# A minibinder on the helix, strands and loops of a nucleotidyltransferase

The surface this binder covers belongs to a nucleotidyltransferase family protein from Acidobacteriota. It runs from a helix bearing both acidic and basic side chains across to strands and loops, where isoleucines and a tyrosine lie among polar neighbors.

Target sequence: MENLENPYVVLLQITDAFEALHIDYVVVGSIASSIHGEYRASGDIDVVADLNFPHVEPIVSTLRDRFYVDDLTIRRAIANCRAFNVIHTEAIFKVDVFVPAALGKQQLARRELHRLDPAQEQTIWVATAEDTILGKLEWYRKSDETSEIQWRDILGIIGTKAVALDFDYLKRWSERFGLADLLERALKQSQ

The binder has 65 residues, forming two helices joined by a loop.

Starting sequence: GKADKKARIKELKAAIARAMETLDSLSEQFSGNPDLSRAAKREILKKMIKVSKYSYKLRQQLAAV

Predicted complex (target, then binder):
């Protein structure tokens, strides 16, 4: 029935659950960069979700039939403003769910509605191109600035969006997050 | 008795803590190497599922003590 090799099938199972539980979310990471820039296959899905402790039991109950999901890891993630995993048990496909911190709150507040299907029946909330760049710069910094895949994703967004990017926003927020040097390097390399 | 119960609770809590440390380590192995093959990533995820099921069984045992 459903093609589980398509990551959007797994993604929609997660985002439908969040919508049913009235949990605000935003898709980030490689799916967001594939939407805004150059497509690439991804081995995982990344979502920021506005989770609180009352959501734990409903999320577990909603997801357990199709996903490995563990209440203890979710409670730890909420308490520490970190991430937890859910794993689609048939597809063996990882979804990382992040409790929003400073950048995650920005991504969530500015999220954009994106249509997945030309028939316009299926939509997801996605981080802006600018906030996707900022998120990948932050990840690149945390990974000792060695991830060629992350850097290619960043350059792909800059090249695809070009003059449509809000460069004043990018410069202001990269400075606030301590990422200005990386942004300047990416802008130079995309020329 | 009471002493046996207390020792069993301590053992279960220690085992749960070790299982959760193993899960954290597996998650870092998955995320920390972007060059992992698809097959290697799938094997890590299968291990995470197994360790989580084990942790859940221990938590059920702890609740029953």
């Amino acid at each position: 029935m459903e093609n589980l090799e398509n990551p959007y099938v797994v993604l929609l199972q997660i985002t439908d659950a969040f919508e049913a539980l009235h949990i605000d979310y935003v898709v980030v990471g490689s799916i967001a960069s594939s939407i805004h820039g150059e497509y690439r296959a991804s081995g995982d899905i990344d979502v920021v979700a506005d989770l609180n402790f009352p959501h734990v039991e409903p999320i577990v109950s909603t997801l357990r039939d199709r996903f490995y999901v563990d209440d203890l890891t979710i409670r730890r993630a909420i308490a520490n403003c970190r991430a937890f995993n859910v794993i689609h048990t048939e597809a063996i496909f990882k979804v990382d769910v992040f409790v929003p911190a400073a950048l995650g709150k920005q991504q969530l507040a500015r999220r954009e509605l994106h249509r997945l299907d030309p028939a316009q029946e299926q939509t997801i909330w996605v981080a802006t191109a600018e906030d996707t760049i900022l998120g990948k710069l932050e990840w690149y910094r945390k990974s000792d600035e060695t991830s060629e895949i992350q850097w290619r994703d960043i350059l792909g967004i800059i090249g695809t969006k070009a003059v449509a990017l809000d460069f004043d926003y990018l410069k202001r927020w990269s400075e606030r997050f301590g990422l200005a040097d990386l942004l300047e390097r990416a802008l130079k390399q995309s020329q | 008795g009471k002493a046996d119960k207390k020792a069993r609770i301590k053992e279960l809590k220690a085992a749960i803590a070790r299982a959760m440390e193993t899960l954290d380590s597996l998650s870092e192995q998955f995320s920390g190497n972007p060059d992992l093959s698809r097959a290697a990533k799938r094997e890590i995820l299968k291990k995470m599922i197994k360790v989580s099921k084990y942790s859940y069984k221990l938590r059920q045992q702890l609740a029953a003590v």

All structures and outcomes described here are predicted by computation, and none has been measured in a laboratory. Each mutant makes one substitution in the incumbent, the best design so far, and is compared with it.

## Helix 1 and the connecting loop

What happens on changing methionine 20 to phenylalanine, in the binder's first helix? The mutant scores below the starting design. Met20 rests against target Leu72, and the ring spreads onto target Asp70 and Thr73 as well, while binder Arg42 loses its hydrogen bond to the backbone of target Ala91. A rigid ring may fit less comfortably than a flexible chain, despite touching more.

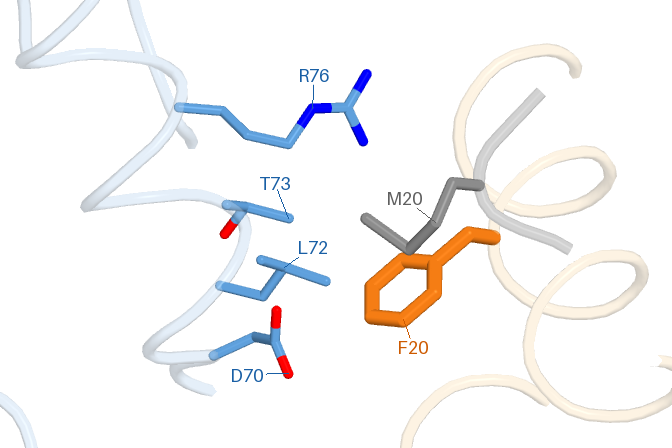
Methionine 20 (gray) to phenylalanine (orange), with target Asp70, Leu72, Thr73 and Arg76 in blue. The close-ups each come from a single predicted structure, whose polar contacts are dashed; the text goes by what most predictions agree on, which may be fewer bonds.

How does phenylalanine 30 to asparagine fare, farther along that helix? It scores about level with the incumbent, which stays. The ring lies against target Asp44 and Lys94, whereas the small amide reaches only Lys94. In this pose, the extra contact seems to be worth little.

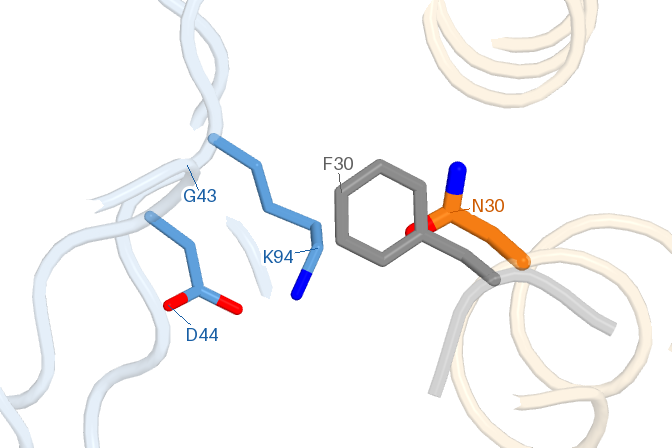
Phenylalanine 30 to asparagine, beside target Gly43, Asp44 and Lys94.

Does changing isoleucine 9 to lysine, early in helix 1, matter? The result is essentially a tie, and isoleucine is kept. Neither side chain makes lasting contact with the target, so the added charge presumably has nothing there to attract or repel.

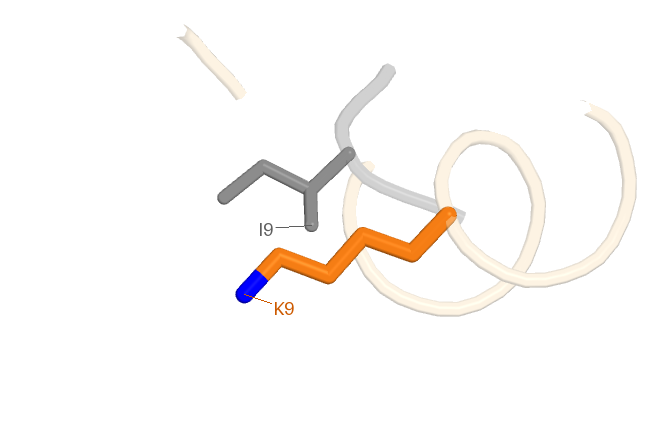
Isoleucine 9 to lysine, with no target residue near enough to draw.

What about methionine 20 to histidine? This mutant underperforms in silico. Histidine keeps the contact with target Leu72 and adds hydrogen bonds to target Asp70 and Thr73, but binder Ile49 comes away from target Tyr68. Polar groups must shed water to pair at an interface, and these bonds may not repay that cost.

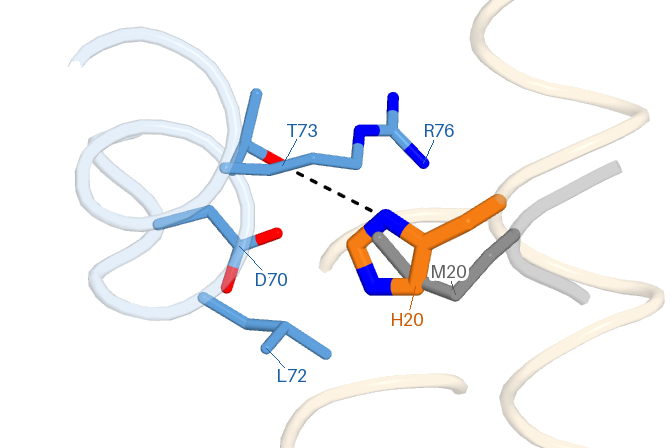
Methionine 20 to histidine, among target Asp70, Leu72, Thr73 and Arg76.

What does proline 34 to alanine do in the binder's loop? It makes no clear difference, so proline remains. Neither residue engages the target consistently, and the greater backbone freedom of alanine appears unimportant here.

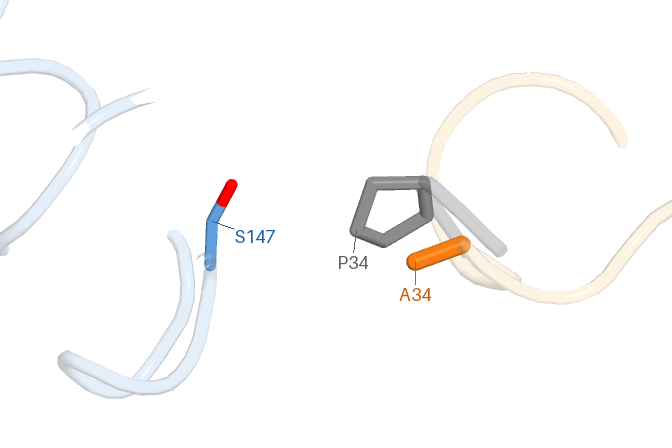
Proline 34 to alanine, shown with target Ser147.

## Helix 2 and position 20

Moving to the second helix, how does methionine 48 to tyrosine compare? It scores below the incumbent. Met48 only grazes target Asn85 and Ile87, while tyrosine settles against both. Binder Met20 also reaches target Arg76, binder Ser52 hydrogen-bonds to target Asp70, and the backbone of binder Lys53 bonds to target Tyr68. These gains do not explain the decline.

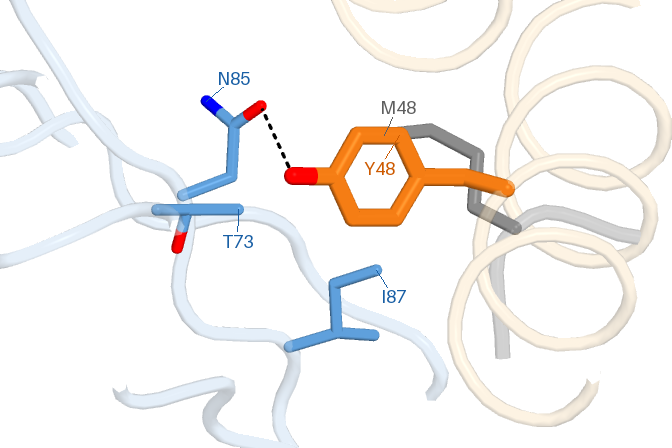
Methionine 48 to tyrosine, with target Thr73, Asn85 and Ile87.

What follows from arginine 59 to aspartate, a charge reversal near the end of helix 2? The mutant scores far above the starting design and becomes the incumbent. Arg59 forms salt bridges with target Asp70 and Asp71. Aspartate pairs with target Arg76 instead, keeping the contact with target Leu72, and the binder shifts.

In the new pose, binder Ser27 hydrogen-bonds to target Lys94, and binder Phe30 gains target Gly43 and Ile92. Binder Met20 leaves target Leu72, binder Asp24 loses its salt bridge to target Arg76, and binder Arg42 loses its bond to target Ala91. The benefit may come from the whole rearrangement as much as from the new charge pair.

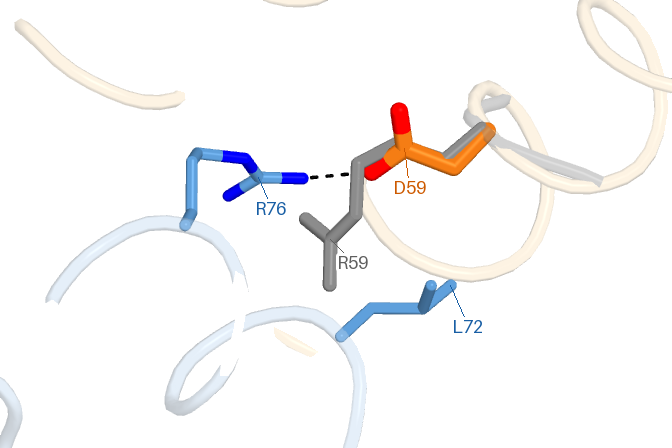
Arginine 59 to aspartate near target Leu72 and Arg76, with the old binder laid onto the new pose.

With Asp59 in place, what comes of methionine 20 to leucine? The two designs score about alike, and methionine stays. Either side chain leans on target Arg76, suggesting that a nonpolar chain of similar size does the same job. Binder Pro34 loses a contact with target Ile149 at no evident cost.

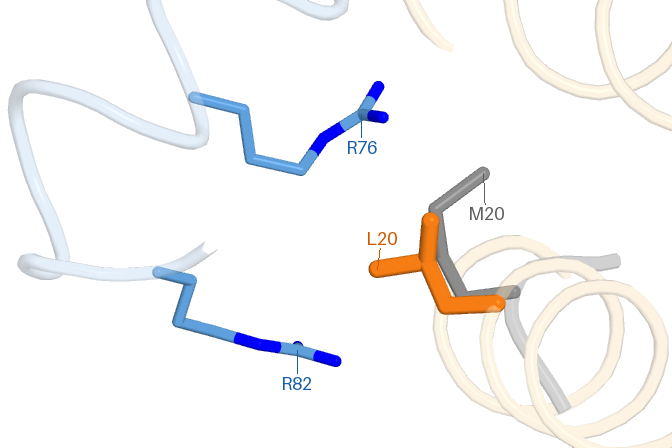
Methionine 20 to leucine, with target Arg76 and Arg82.

How does the design respond to aspartate 59 to alanine? It underperforms in silico by a wide margin. Alanine cannot form the salt bridge with target Arg76 and scarcely reaches target Leu72. Binder Phe30 also parts from target Ile92, binder Leu45 from target Thr89, and binder Tyr56 from target Asp71. This suggests that aspartate contributes something of its own, beyond the removal of arginine.

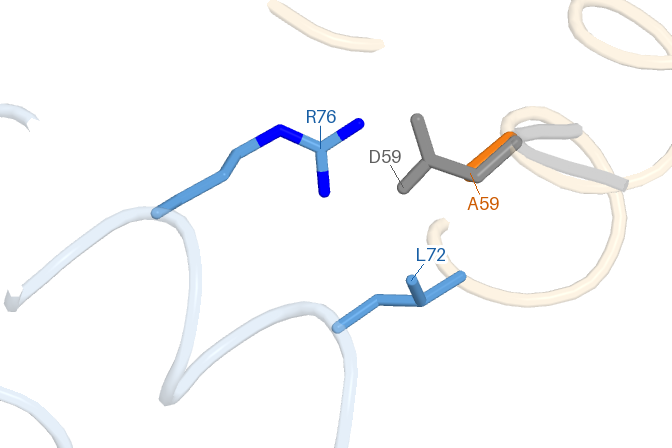
Aspartate 59 to alanine, beside target Leu72 and Arg76.

Does lysine 46 to arginine, in helix 2, change anything? The mutant is roughly even with the incumbent and is not adopted. The positive charge is preserved, and neither residue holds a steady contact with the target.

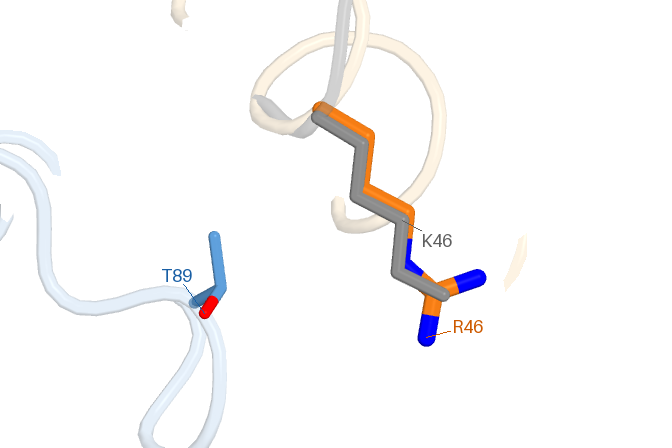
Lysine 46 to arginine, shown with target Thr89.

What is the effect of tyrosine 56 to glutamine, later in the same helix? It outperforms the incumbent in silico and is carried forward alongside Asp59. Tyrosine lies against target Asp70 and Leu72 and hydrogen-bonds to target Asp71, whereas glutamine merely brushes those aspartates.

The binder moves again. Its Met20 regains target Leu72, its Asp24 recovers the salt bridge to target Arg76, and its Ser27 switches from target Lys94 to Asn85, while its Phe30 leaves target Gly43 and Asp44. Removing the bulky ring plausibly lets helix 1 seat more favorably.

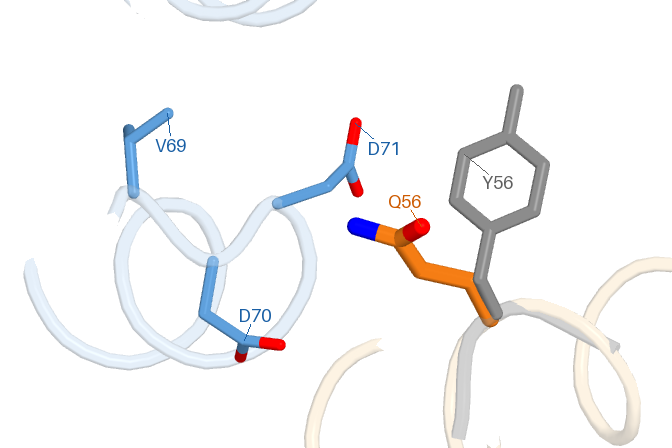
Tyrosine 56 to glutamine near target Val69, Asp70 and Asp71, with the old binder laid onto the new pose.

## The face shared by the two helices

How does leucine 23 to methionine fare in helix 1? It scores below the incumbent. Leu23 sits against target Asp70, but methionine only skims target Asn85, and the pose changes. Binder Met20, Asp24 and Ser27 lose their respective links to target Leu72, Arg76 and Asn85, and binder Phe30 returns to target Gly43 and Asp44. Leucine's branched shape may help hold the helix in place.

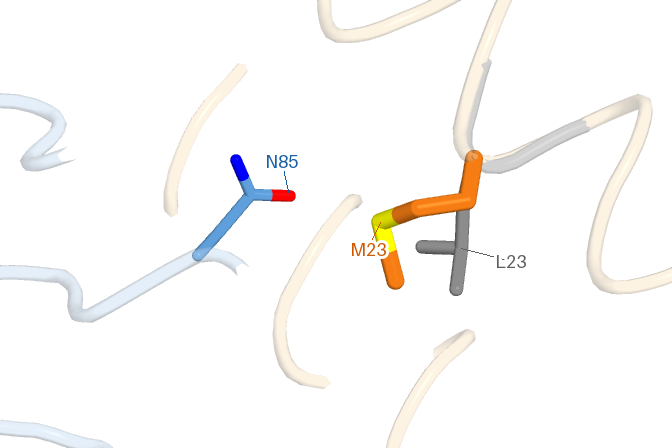
Leucine 23 to methionine near target Asn85, with the old binder laid onto the new pose.

What does one added hydroxyl do, in phenylalanine 30 to tyrosine? The mutant scores far below the incumbent. Phe30 nestles against target Ile87, Ile92 and Lys94. Tyrosine hydrogen-bonds to the backbone of target Gly43 and Ile92 and lies against Gly43, Asp44 and Lys94. The binder shifts, its Met20 losing target Leu72 and Arg76 and its Asp24 losing the salt bridge. Satisfying the hydroxyl may draw helix 1 out of position.

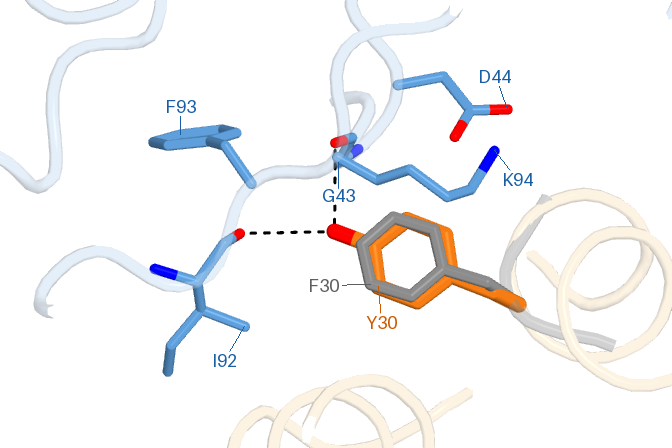
Phenylalanine 30 to tyrosine among target Gly43, Asp44, Ile92 and Lys94, with the old binder laid onto the new pose.

And serine 52 to asparagine, in the middle of helix 2? This substitution underperforms heavily in silico. Serine fits against target Asp70 and hydrogen-bonds to it, while asparagine touches target Tyr68 instead. The pose changes, again breaking the contacts of binder Met20 and Asp24 with the target helix. The longer amide probably cannot reproduce the geometry of the short hydroxyl.

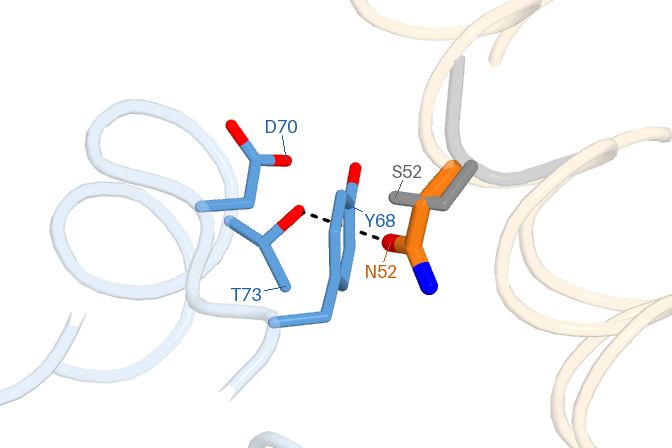
Serine 52 to asparagine near target Tyr68, Asp70 and Thr73, with the old binder laid onto the new pose.

Where does methionine 20 to lysine leave the design? It scores far below the incumbent. Methionine touches target Leu72 and Arg76, but lysine keeps only Arg76 and brings a positive charge close to it, making repulsion a likely cause. Binder Ser52 also loses its close fit against target Asp70.

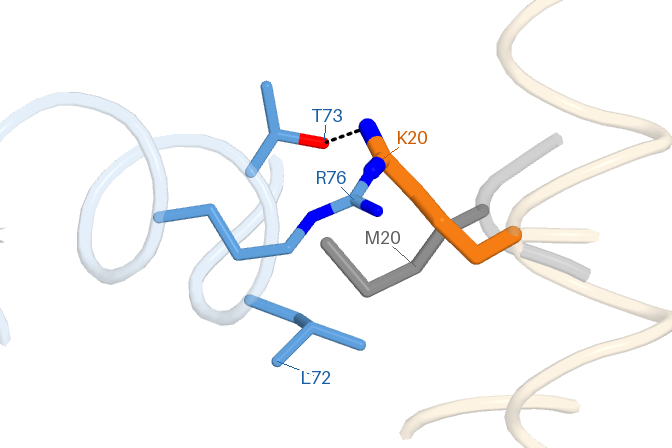
Methionine 20 to lysine, with target Leu72, Thr73 and Arg76.

What results from phenylalanine 30 to glutamate? The mutant underperforms sharply in silico. Glutamate forms a salt bridge with target Lys94, but gives up target Ile87 and Ile92 and approaches the like charge of target Asp44. As the pose shifts, binder Arg38 loses its hydrogen bonds to the backbone of target Glu90 and Ala91. The salt bridge, and new contacts from binder Arg42 and Leu45, apparently fail to compensate.

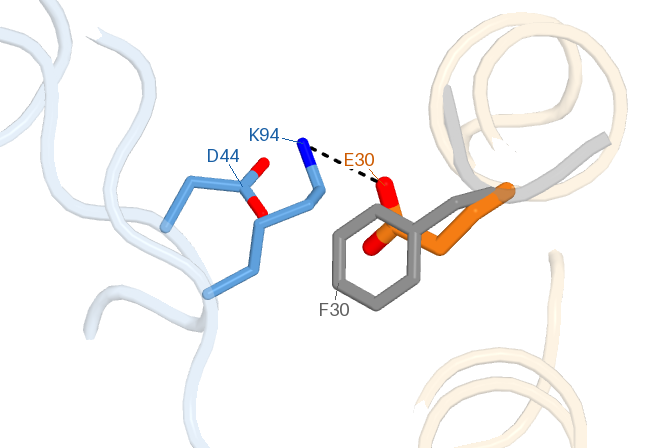
Phenylalanine 30 to glutamate near target Asp44 and Lys94, with the old binder laid onto the new pose.

How does methionine 20 to threonine compare? It scores below the incumbent. Threonine makes no lasting contact with the target, probably being too short to reach Leu72 and Arg76 there. The binder moves, and its Asp24, Ser27 and Phe30 lose target Arg76, Asn85 and Ile87, respectively.

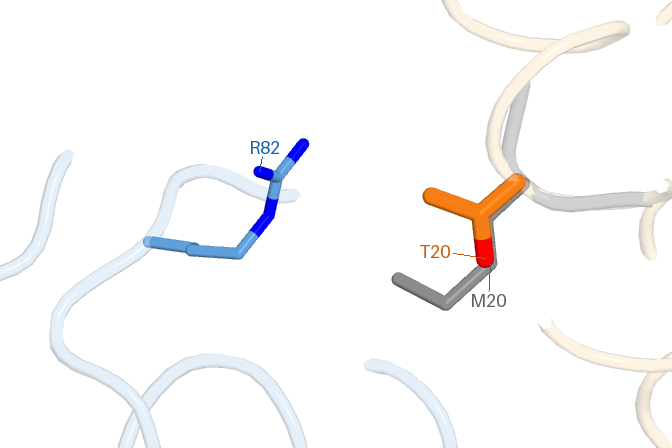
Methionine 20 to threonine, shown with target Arg82 and the old binder laid onto the new pose.

What about serine 55 to valine, in helix 2? The mutant scores on a par with the incumbent, so serine stays. Serine hardly meets target Asp70 and Leu72, whereas valine rests on Leu72. Meanwhile binder Met20 loses target Arg76, and the gain and loss may cancel.

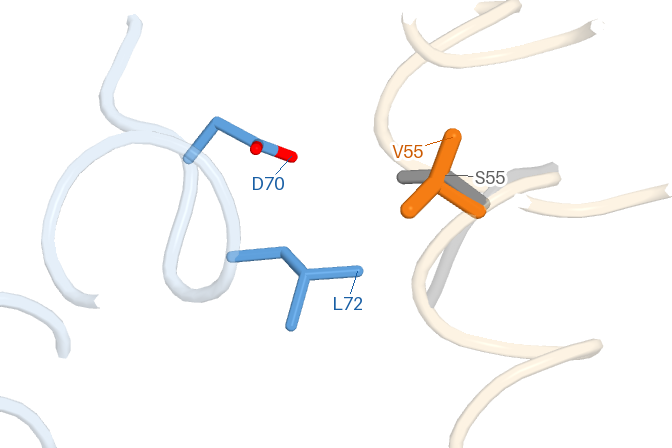
Serine 55 to valine, beside target Asp70 and Leu72.

## The interface as a whole

The best design combines arginine 59 to aspartate with tyrosine 56 to glutamine. It scores far above the start, and its interface is predicted with confidence.

Final sequence: GKADKKARIKELKAAIARAMETLDSLSEQFSGNPDLSRAAKREILKKMIKVSKYSQKLDQQLAAV

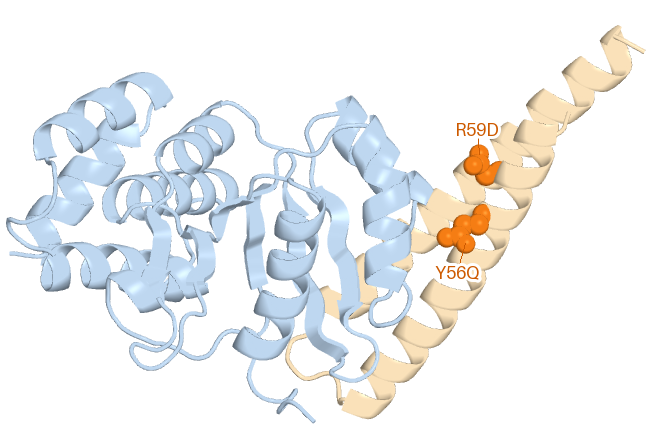
The final complex, with the target pale blue, the binder pale orange and the substituted Gln56 and Asp59 side chains as orange spheres.

Opposite the target helix, the predictions favor a medium-sized, nonpolar chain at binder position 20. Methionine serves, and leucine matches it in the one pose tested, while rings, threonine and especially lysine do worse. Binder Asp24 pairs with target Arg76. Aspartate is favored at position 59, although in the final pose it rests on target Leu72 near the like-charged Asp71, so its earlier salt bridge is unlikely to be the whole explanation. Glutamine is preferred to tyrosine at 56.

At target Asp70, the predictions favor binder Leu23 and the small hydroxyl of Ser52, and even conservative replacements disturb the pose. Over the strands and loops, they favor binder Phe30 against target Ile87, Ile92 and Lys94. Asparagine is tolerated there in the starting design, but tyrosine and glutamate are costly in the final one. Nearby, the nonpolar binder residues Leu45, Met48 and Ile49 cover target Tyr68, and binder Arg38 bonds to the target's loop backbone. Of these, only position 48 is tested, and methionine is preferred to tyrosine.

Overall, the predictions favor side chains that let both helices sit on this surface together. They argue against a positive charge beside target Arg76, a negative one beside target Asp44, and extra bulk or hydrogen bonds that come at the expense of contacts elsewhere.